# A nanobody against the RecR Toprim domain

The target is the Toprim domain of RecR from *Yersinia pestis*, a protein involved in recombinational DNA repair. The site consists of two neighbouring segments, each running from a helix through a loop into a strand.

Target sequence: GQICVVESPADIHAIEQTGQFGGRYFVLMGHLSPMDGIGPGDIGLDLLEKRLSTEAISEVILATNPTVEGDATANYIGQMCGQYGILASRIAHGVP

Starting nanobody (VHH) sequence: EVQLVESGGGLVQTGDSLRLSCAASGSTSGIQAMAWFRQAPGKQRELVARVTSSGLLNYADFAKVRFTISRDTAKQTVYLQMSSLRPEDTAVYYCAVLKGNELYWGQGTQVTVSS

Here is the predicted structure of the unmutated complex.
Amino acid sequence: GQICVVESPADIHAIEQTGQFGGRYFVLMGHLSPMDGIGPGDIGLDLLEKRLSTEAISEVILATNPTVEGDATANYIGQMCGQYGILASRIAHGVP
Amino acid sequence: EVQLVESGGGLVQTGDSLRLSCAASGSTSGIQAMAWFRQAPGKQRELVARVTSSGLLNYADFAKVRFTISRDTAKQTVYLQMSSLRPEDTAVYYCAVLKGNELYWGQGTQVTVSS
């Protein structure tokens, strides 16, 4: 199955409105910010990693915001997915 | 860049076993995982099993009891041992390799299980 990673619960509603995604969601508690000292453990990535290691996930869709911080967060998650042999795809939040 | 050659598919009866093989060639350094997917007529392609370069195994729920994935790293070959086959296992089975965050696909091998 697919997991779509978003930065907030409101983003789920936006993606569901497109009607193009039927998988599950993982909601982060923000984004990575090295300048503010916000690391992976602060936004729930340890929980995501546990799911990646234990579940038969075929693809992770990275739907974080199209900002510098959202792109950095997506890149980090993409590298993490690669360690578990899982394809990661980047999409713009809310854009089909 | 990575080329995948699948073999072992065919027509079998309910209860039979089959062993699928997939050999990777070309630029095979840096392979992160090897996997089997399947696609039944009219259905989406679905993961059957995956083995990572570190040896982590993941199985779909339908495969956990009856199927076994294994890898021969010296030959860059992945196998899928399928046991107790049922008609609902009828599908094209695809080998896949993840490298550089890109999936490389084989051409697929047909498995047909008759009642």
């Amino acid at each position: 199955g697919q997991i779509c990673v978003v930065e907030s619960p409101a983003d789920i509603h936006a993606i569901e409105q497109t009607g193009q995604f039927g998988g599950r969601y993982f909601v982060l508690m923000g984004h990575l910010s090295p300048m503010d000292g916000i690391g992976p453990g602060d936004i729930g990535l340890d929980l995501l990693e546990k799911r990646l290691s234990t579940e038969a996930i075929s693809e992770v869709i990275l739907a974080t915001n199209p900002t510098v911080e959202g792109d950095a967060t997506a890149n980090y998650i993409g590298q993490m997915c690669g360690q578990y042999g899982i394809l990661a795809s980047r999409i713009a939040h809310g854009v089909p | 860049e990575v080329q995948l050659v699948e073999s072992g598919g065919g027509l079998v009866q309910t209860g039979d076993s089959l062993r699928l093989s997939c050999a990777a060639s070309g630029s095979t350094s840096g392979i992160q995982a090897m996997a089997w997917f399947r696609q039944a007529p009219g259905k989406q392609r679905e993961l059957v099993a995956r083995v990572t370069s570190s040896g982590l195994l993941n199985y779909a729920d339908f495969a956990k009891v009856r199927f076994t994935i294994s890898r021969d790293t010296a030959k860059q070959t992945v196998y899928l041992q399928m046991s107790s086959l049922r008609p609902e296992d009828t599908a094209v089975y695809y080998c896949a390799v993840l490298k550089g965050n890109e999936l490389y696909w084989g051409q697929g091998t047909q498995v047909t299980v008759s009642s």

Numbering is sequential along each chain and follows no antibody scheme. The two target segments span Leu52 to Glu59 and Gly82 to Ala88. Each step mutates the nanobody and is compared with the running best, initially the starting design. All structures and outcomes here are computed predictions, untested by experiment.

## The three CDR loops and the target backbone

Step 1. What happens in CDR1 on changing glutamine 32 to histidine and alanine 33 to threonine?

Result: The pair is predicted to diminish binding sharply. In the starting design, Gln32 hydrogen-bonds to the backbone of target Gly82 and Ala33 rests on target Gly85. The variant cannot be placed reliably. A rigid ring and a branched side chain may fit poorly so close to the target's main chain.

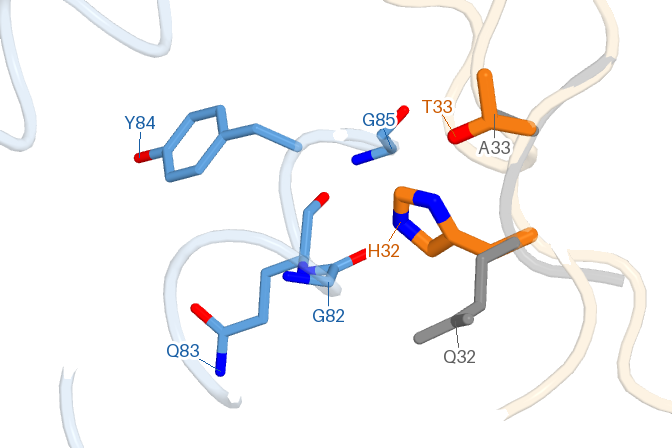
Glutamine 32 to histidine and alanine 33 to threonine, overlaid on the earlier pose, with old side chains gray, new ones orange and target Gly82 to Gly85 blue. In every panel, a dashed line is a polar contact in that particular model; the text follows the consensus of the predictions, so the two can differ.

Step 2. What about asparagine 58 to serine in CDR2, with glutamate 102 to leucine in CDR3?

Result: This variant comes out far behind in the prediction. Asn58 hydrogen-bonds to the backbone of target Ser53, while Glu102 only grazes target Leu87. Serine may be too short for that bond, though there is no dependable model of the new contacts.

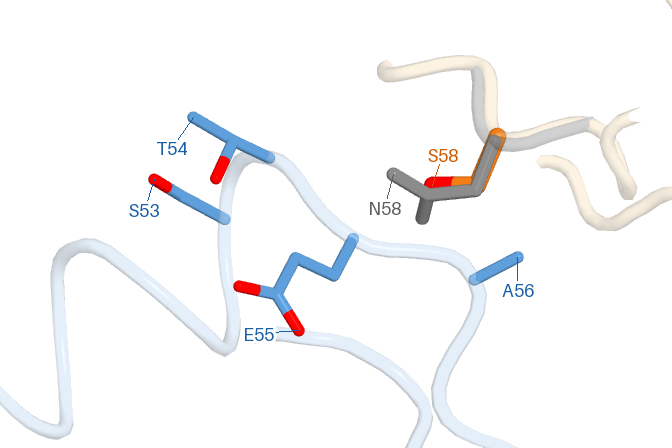
Asparagine 58 to serine, overlaid on the earlier pose beside target Ser53 to Ala56.

Step 3. How does CDR3 respond to asparagine 101 to alanine and leucine 103 to glycine?

Result: The mutations are predicted to destabilize the complex severely. They remove the amide of Asn101, which bonds to the backbone of target Ala88, and the side chain that lies against target Leu87. No clear pose emerges, plausibly because both replacements offer so little to hold the strand.

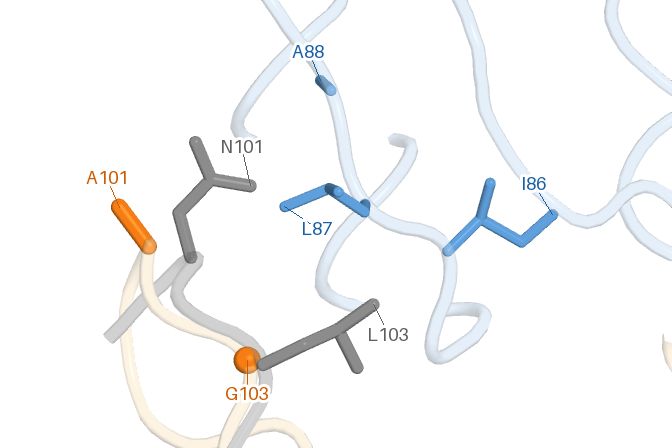
Asparagine 101 to alanine and leucine 103 to glycine, overlaid on the earlier pose near target Ile86 to Ala88.

Step 4. What follows from arginine 50 to lysine and asparagine 58 to glutamate, both in CDR2?

Result: By the score, the variant is far inferior. Arg50 bridges the two target segments, bonding to the backbones of Ile57 and Tyr84 and touching Gly85 and Ile86. The new pose is uncertain. Lysine keeps the charge but lacks arginine's broad array of donors, and glutamate cannot donate a hydrogen bond as Asn58 can, so either could be responsible.

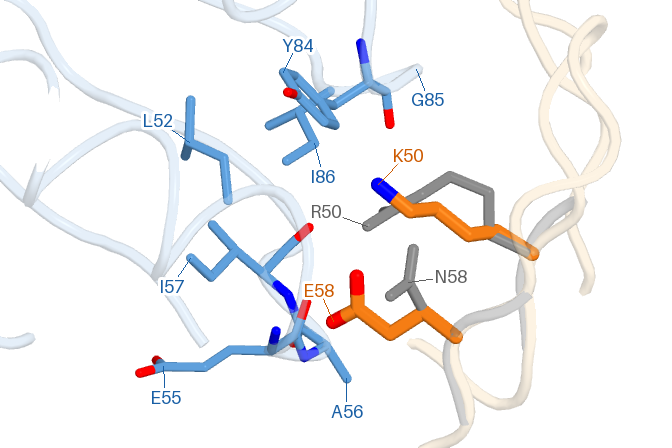
Arginine 50 to lysine and asparagine 58 to glutamate, overlaid on the earlier pose near target Ile57 and Tyr84.

Step 5. What comes of glutamine 32 to leucine in CDR1 and asparagine 101 to methionine in CDR3?

Result: Binding is predicted to diminish greatly, and the nanobody finds no convincing position. Neither hydrophobic side chain can reproduce the amides' bonds to target Gly82 and Ala88, which probably loosens both ends of that segment.

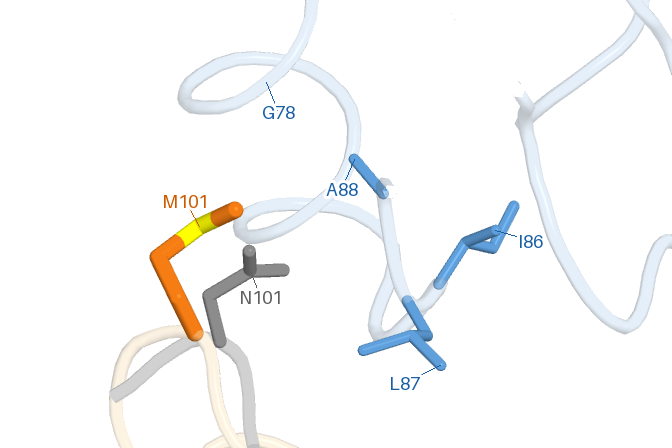
Asparagine 101 to methionine, overlaid on the earlier pose near target Ile86 to Ala88.

Step 6. What about glutamine 32 to asparagine in CDR1, with glycine 100 to alanine in CDR3?

Result: The pair is predicted to boost binding, and both mutations enter the running best. The shorter Asn32 keeps the bond to target Gly82, and Asn101 now nestles against target Ala88 as well as bonding to it. Position 100 makes no lasting contact before or after. Alanine may stiffen CDR3, but the two effects cannot be separated.

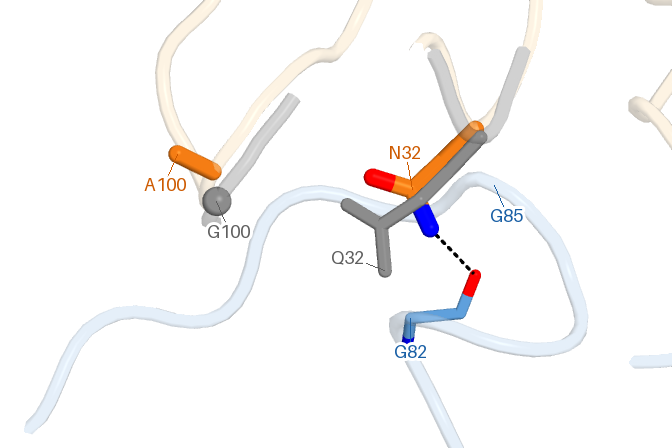
Glutamine 32 to asparagine and glycine 100 to alanine, with target Gly82 and Gly85.

## CDR2 and its partners across the site

Step 7. How do asparagine 58 to arginine and glutamate 102 to leucine fare?

Result: They fall far behind the running best in the prediction, with no trustworthy pose. Arginine may be too long to replace Asn58 at the backbone of target Ser53. However, Leu102, near target Leu87, also appears in step 2 and could contribute to both losses.

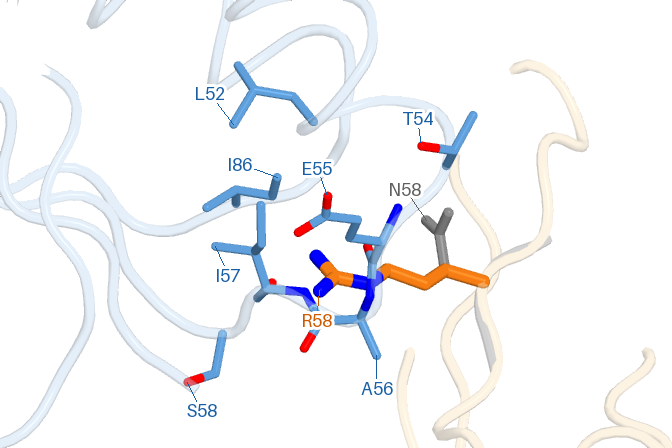
Asparagine 58 to arginine, overlaid on the earlier pose near target Thr54 to Ser58.

Step 8. What happens with arginine 50 to lysine and asparagine 101 to isoleucine?

Result: The complex is predicted to be strongly destabilized, and its arrangement is unresolved. Lysine may fail to span target Ile57 and Tyr84, while isoleucine has no polar group to replace Asn101's bond to target Ala88.

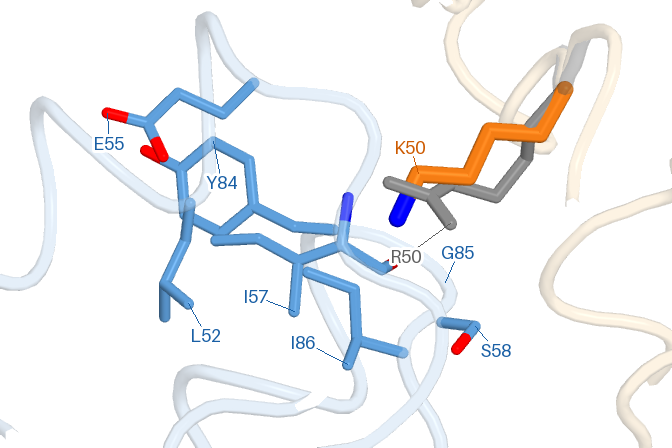
Arginine 50 to lysine, overlaid on the earlier pose near target Ile57 and Tyr84.

Step 9. What is the effect of tyrosine 59 to arginine in CDR2 and leucine 103 to phenylalanine in CDR3?

Result: The variant is about level by the score, so neither mutation is kept. Position 59 skims target Ala56 either way, and Phe103 covers target Leu87 as leucine does. Arg50 loses its contact with target Ile86. Both positions seem to allow some variety.

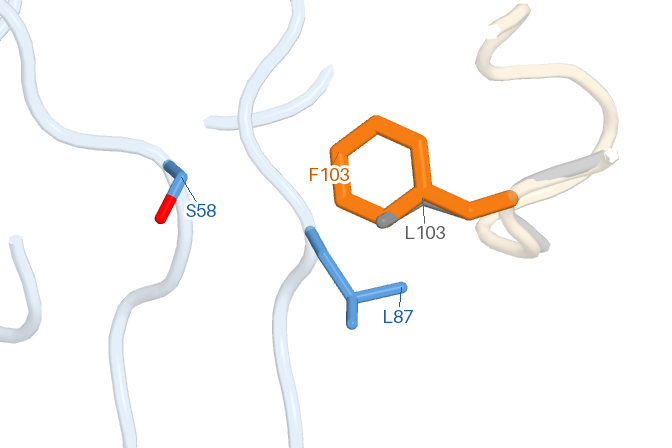
Leucine 103 to phenylalanine, with target Ser58 and Leu87.

Step 10. What about asparagine 32 to histidine in CDR1, with leucine 56 to serine in CDR2?

Result: This pair is predicted to diminish binding greatly. Asn32 bonds to target Gly82, and Leu56 lies against target Ser53 and Tyr84. The new contacts cannot be established, but serine offers little hydrophobic surface to the tyrosine, and histidine may be an awkward substitute for the amide.

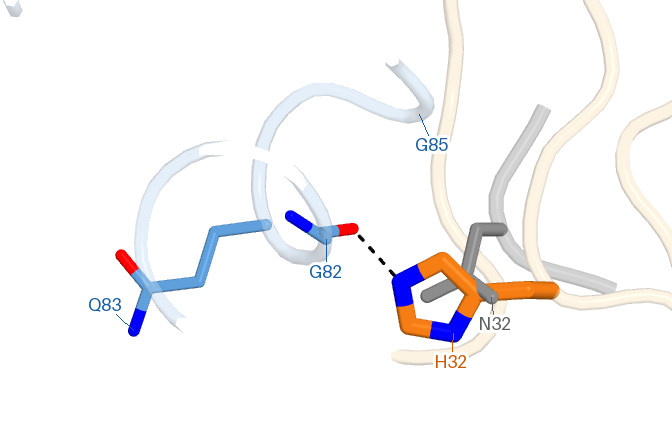
Asparagine 32 to histidine, with target Gly82, Gln83 and Gly85.

## The CDR3 flank and the centre of the site

Step 11. What follows from glutamate 102 to arginine and leucine 103 to arginine?

Result: The variant comes out ahead in the prediction and becomes the running best. Arg103 retains the contact with target Leu87 and adds a hydrogen bond to the backbone of target Ser58, as suits a long carbon stem with a polar tip. Position 102 still only brushes target Leu87, and Arg50 loses contact with target Ile86. The added positive charge may also complement nearby target Glu59, so either mutation could contribute.

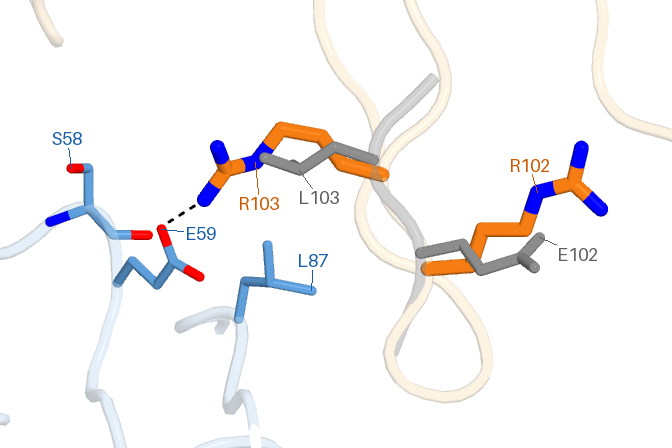
Glutamate 102 to arginine and leucine 103 to arginine, with target Ser58, Glu59 and Leu87.

Step 12. How do asparagine 32 to glycine and arginine 50 to leucine fare?

Result: The design is far inferior by the score and has no reliable placement. Glycine removes the side chain that reaches target Gly82, and leucine cannot make Arg50's bonds to target Ile57 and Tyr84. Hydrophobic contact alone is probably insufficient here.

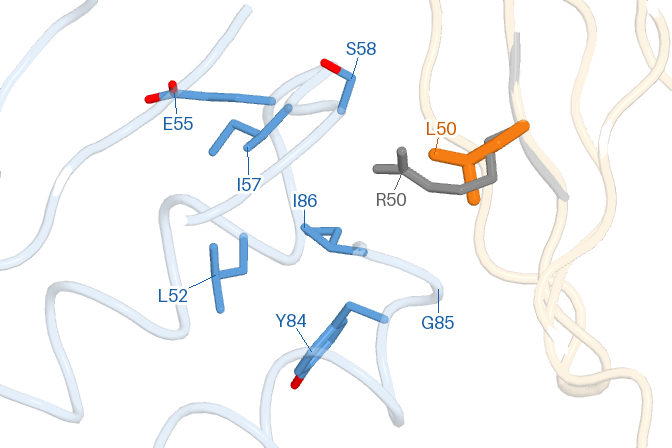
Arginine 50 to leucine, overlaid on the earlier pose near target Ile57, Tyr84 and Gly85.

Step 13. What happens in CDR2 with arginine 50 to glutamine and leucine 56 to threonine?

Result: These mutations are predicted to destabilize the complex greatly, leaving its geometry in doubt. Glutamine can donate hydrogen bonds but may be too short to bridge target Ile57 and Tyr84. Threonine would likely cover less of target Ser53 and Tyr84 than leucine does.

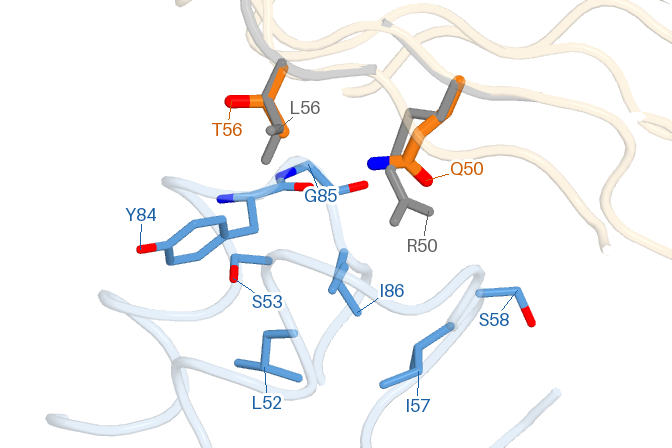
Arginine 50 to glutamine and leucine 56 to threonine, overlaid on the earlier pose near target Ser53, Ile57 and Tyr84.

## The target's helix ends and strands

Step 14. What comes of asparagine 32 to threonine and asparagine 58 to glutamine?

Result: The prediction puts this variant far behind. Thr32 loses the bond to target Gly82 and finds no steady partner. Gln58 bonds to the backbone of target Glu55 instead of Ser53, and Leu56 also loses contact with that serine. A bond to the loop apparently does not make up for those lost at the helix ends.

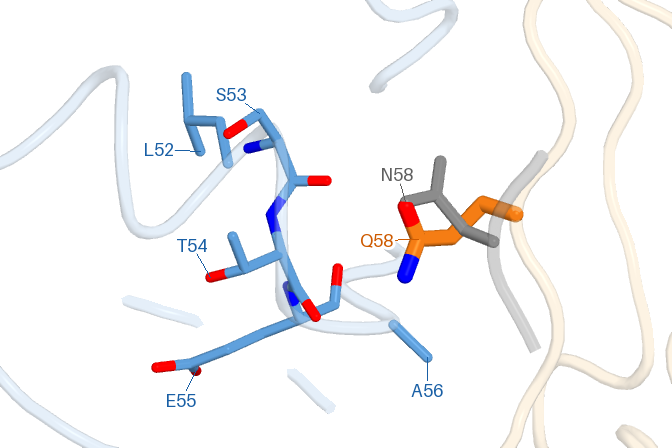
Asparagine 58 to glutamine, with target Leu52 to Ala56.

Step 15. What about leucine 56 to proline and arginine 103 to tyrosine?

Result: Binding is predicted to diminish sharply. Tyr103 preserves the bond to target Ser58 and the contact with target Leu87, but Pro56 leaves target Tyr84 and scarcely reaches target Ser53. That points toward proline, although tyrosine also removes a positive charge.

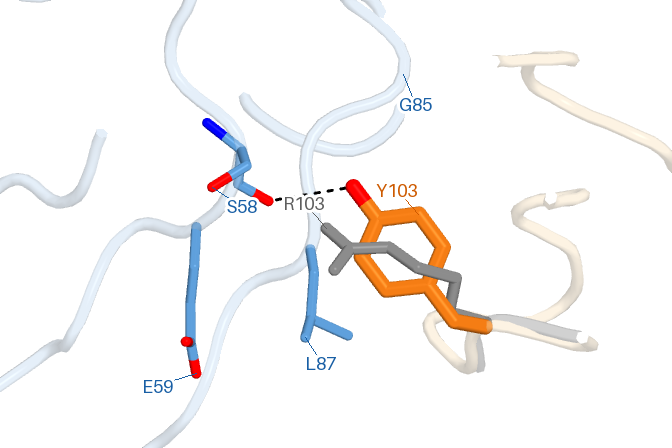
Arginine 103 to tyrosine, with target Ser58, Glu59 and Leu87.

Step 16. What is the effect of threonine 52 to glutamine in CDR2 and leucine 98 to proline in CDR3?

Result: By the score, this design is greatly inferior. In the running best, Thr52 sits against target Tyr84 and Leu98 spreads over target Gly85, Ile86 and Leu87. The variant has no credible pose. Proline may shrink that patch and distort CDR3, while glutamine may crowd the tyrosine.

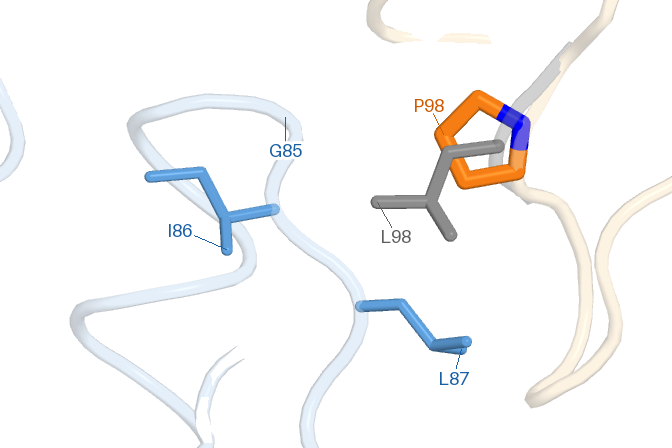
Leucine 98 to proline, overlaid on the earlier pose near target Gly85 to Leu87.

Step 17. How do asparagine 32 to glutamine and arginine 103 to tyrosine fare?

Result: The variant comes out behind in the prediction. Tyr103 again keeps arginine's contacts with target Ser58 and Leu87, but Gln32 now only grazes target Gly82. Leu56 loses target Ser53, while Arg50 regains target Ile86. The longer amide may fit less well in this setting, or the lost charge may matter.

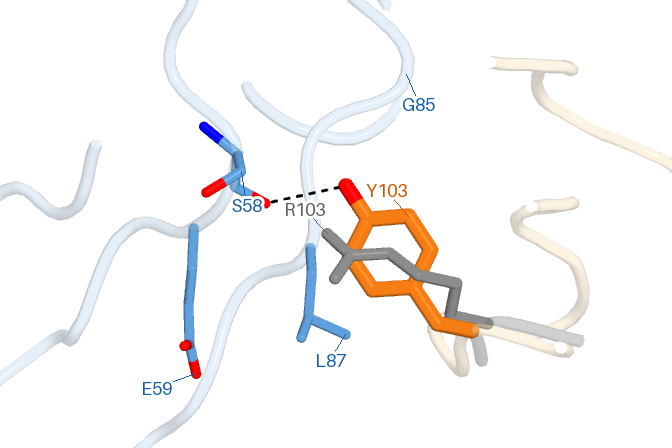
Arginine 103 to tyrosine, with target Ser58, Glu59, Gly85 and Leu87.

## The whole interface

The best design is that of step 11, carrying glutamine 32 to asparagine, glycine 100 to alanine, glutamate 102 to arginine and leucine 103 to arginine. It comes out far ahead of the start in the prediction, with moderate confidence in its modelled interface.

Final sequence: EVQLVESGGGLVQTGDSLRLSCAASGSTSGINAMAWFRQAPGKQRELVARVTSSGLLNYADFAKVRFTISRDTAKQTVYLQMSSLRPEDTAVYYCAVLKANRRYWGQGTQVTVSS

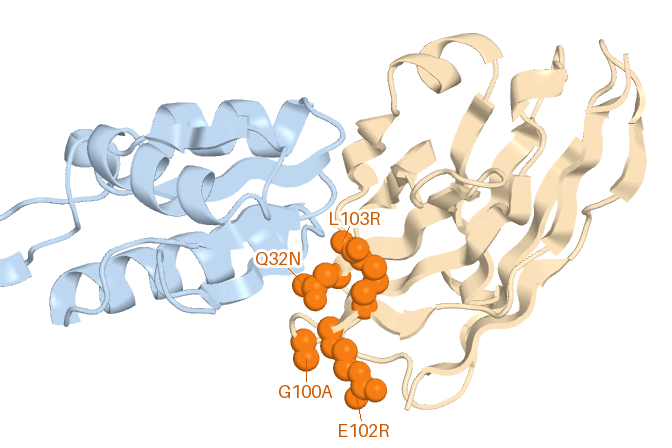
The final complex, with the target pale blue, the nanobody pale orange and side chains that differ from the start as orange spheres.

The predictions favor a binder that hydrogen-bonds to this target's exposed backbone. The long Arg50 bridges target Ile57 and Tyr84, while the short amides of Asn32, Asn58 and Asn101 meet target Gly82, Ser53 and Ala88, respectively.

They also favor close packing around those bonds: Leu56 and Thr52 on target Tyr84, Leu98 along target Gly85 to Leu87, and the small Ala33 on target Gly85. Framework residues Phe37 and Leu47 cover the target loop around Ser58. Nanobody position 103 appears more adaptable, with several large side chains reaching target Leu87, and the favored form pairs Arg103 with Arg102.

Because every step changes two residues, advice about any single position is an inference. With that limit, the predictions argue against replacing Arg50, exchanging the bonding asparagines for hydrophobic or differently sized residues, and putting small side chains or proline in place of the interface leucines.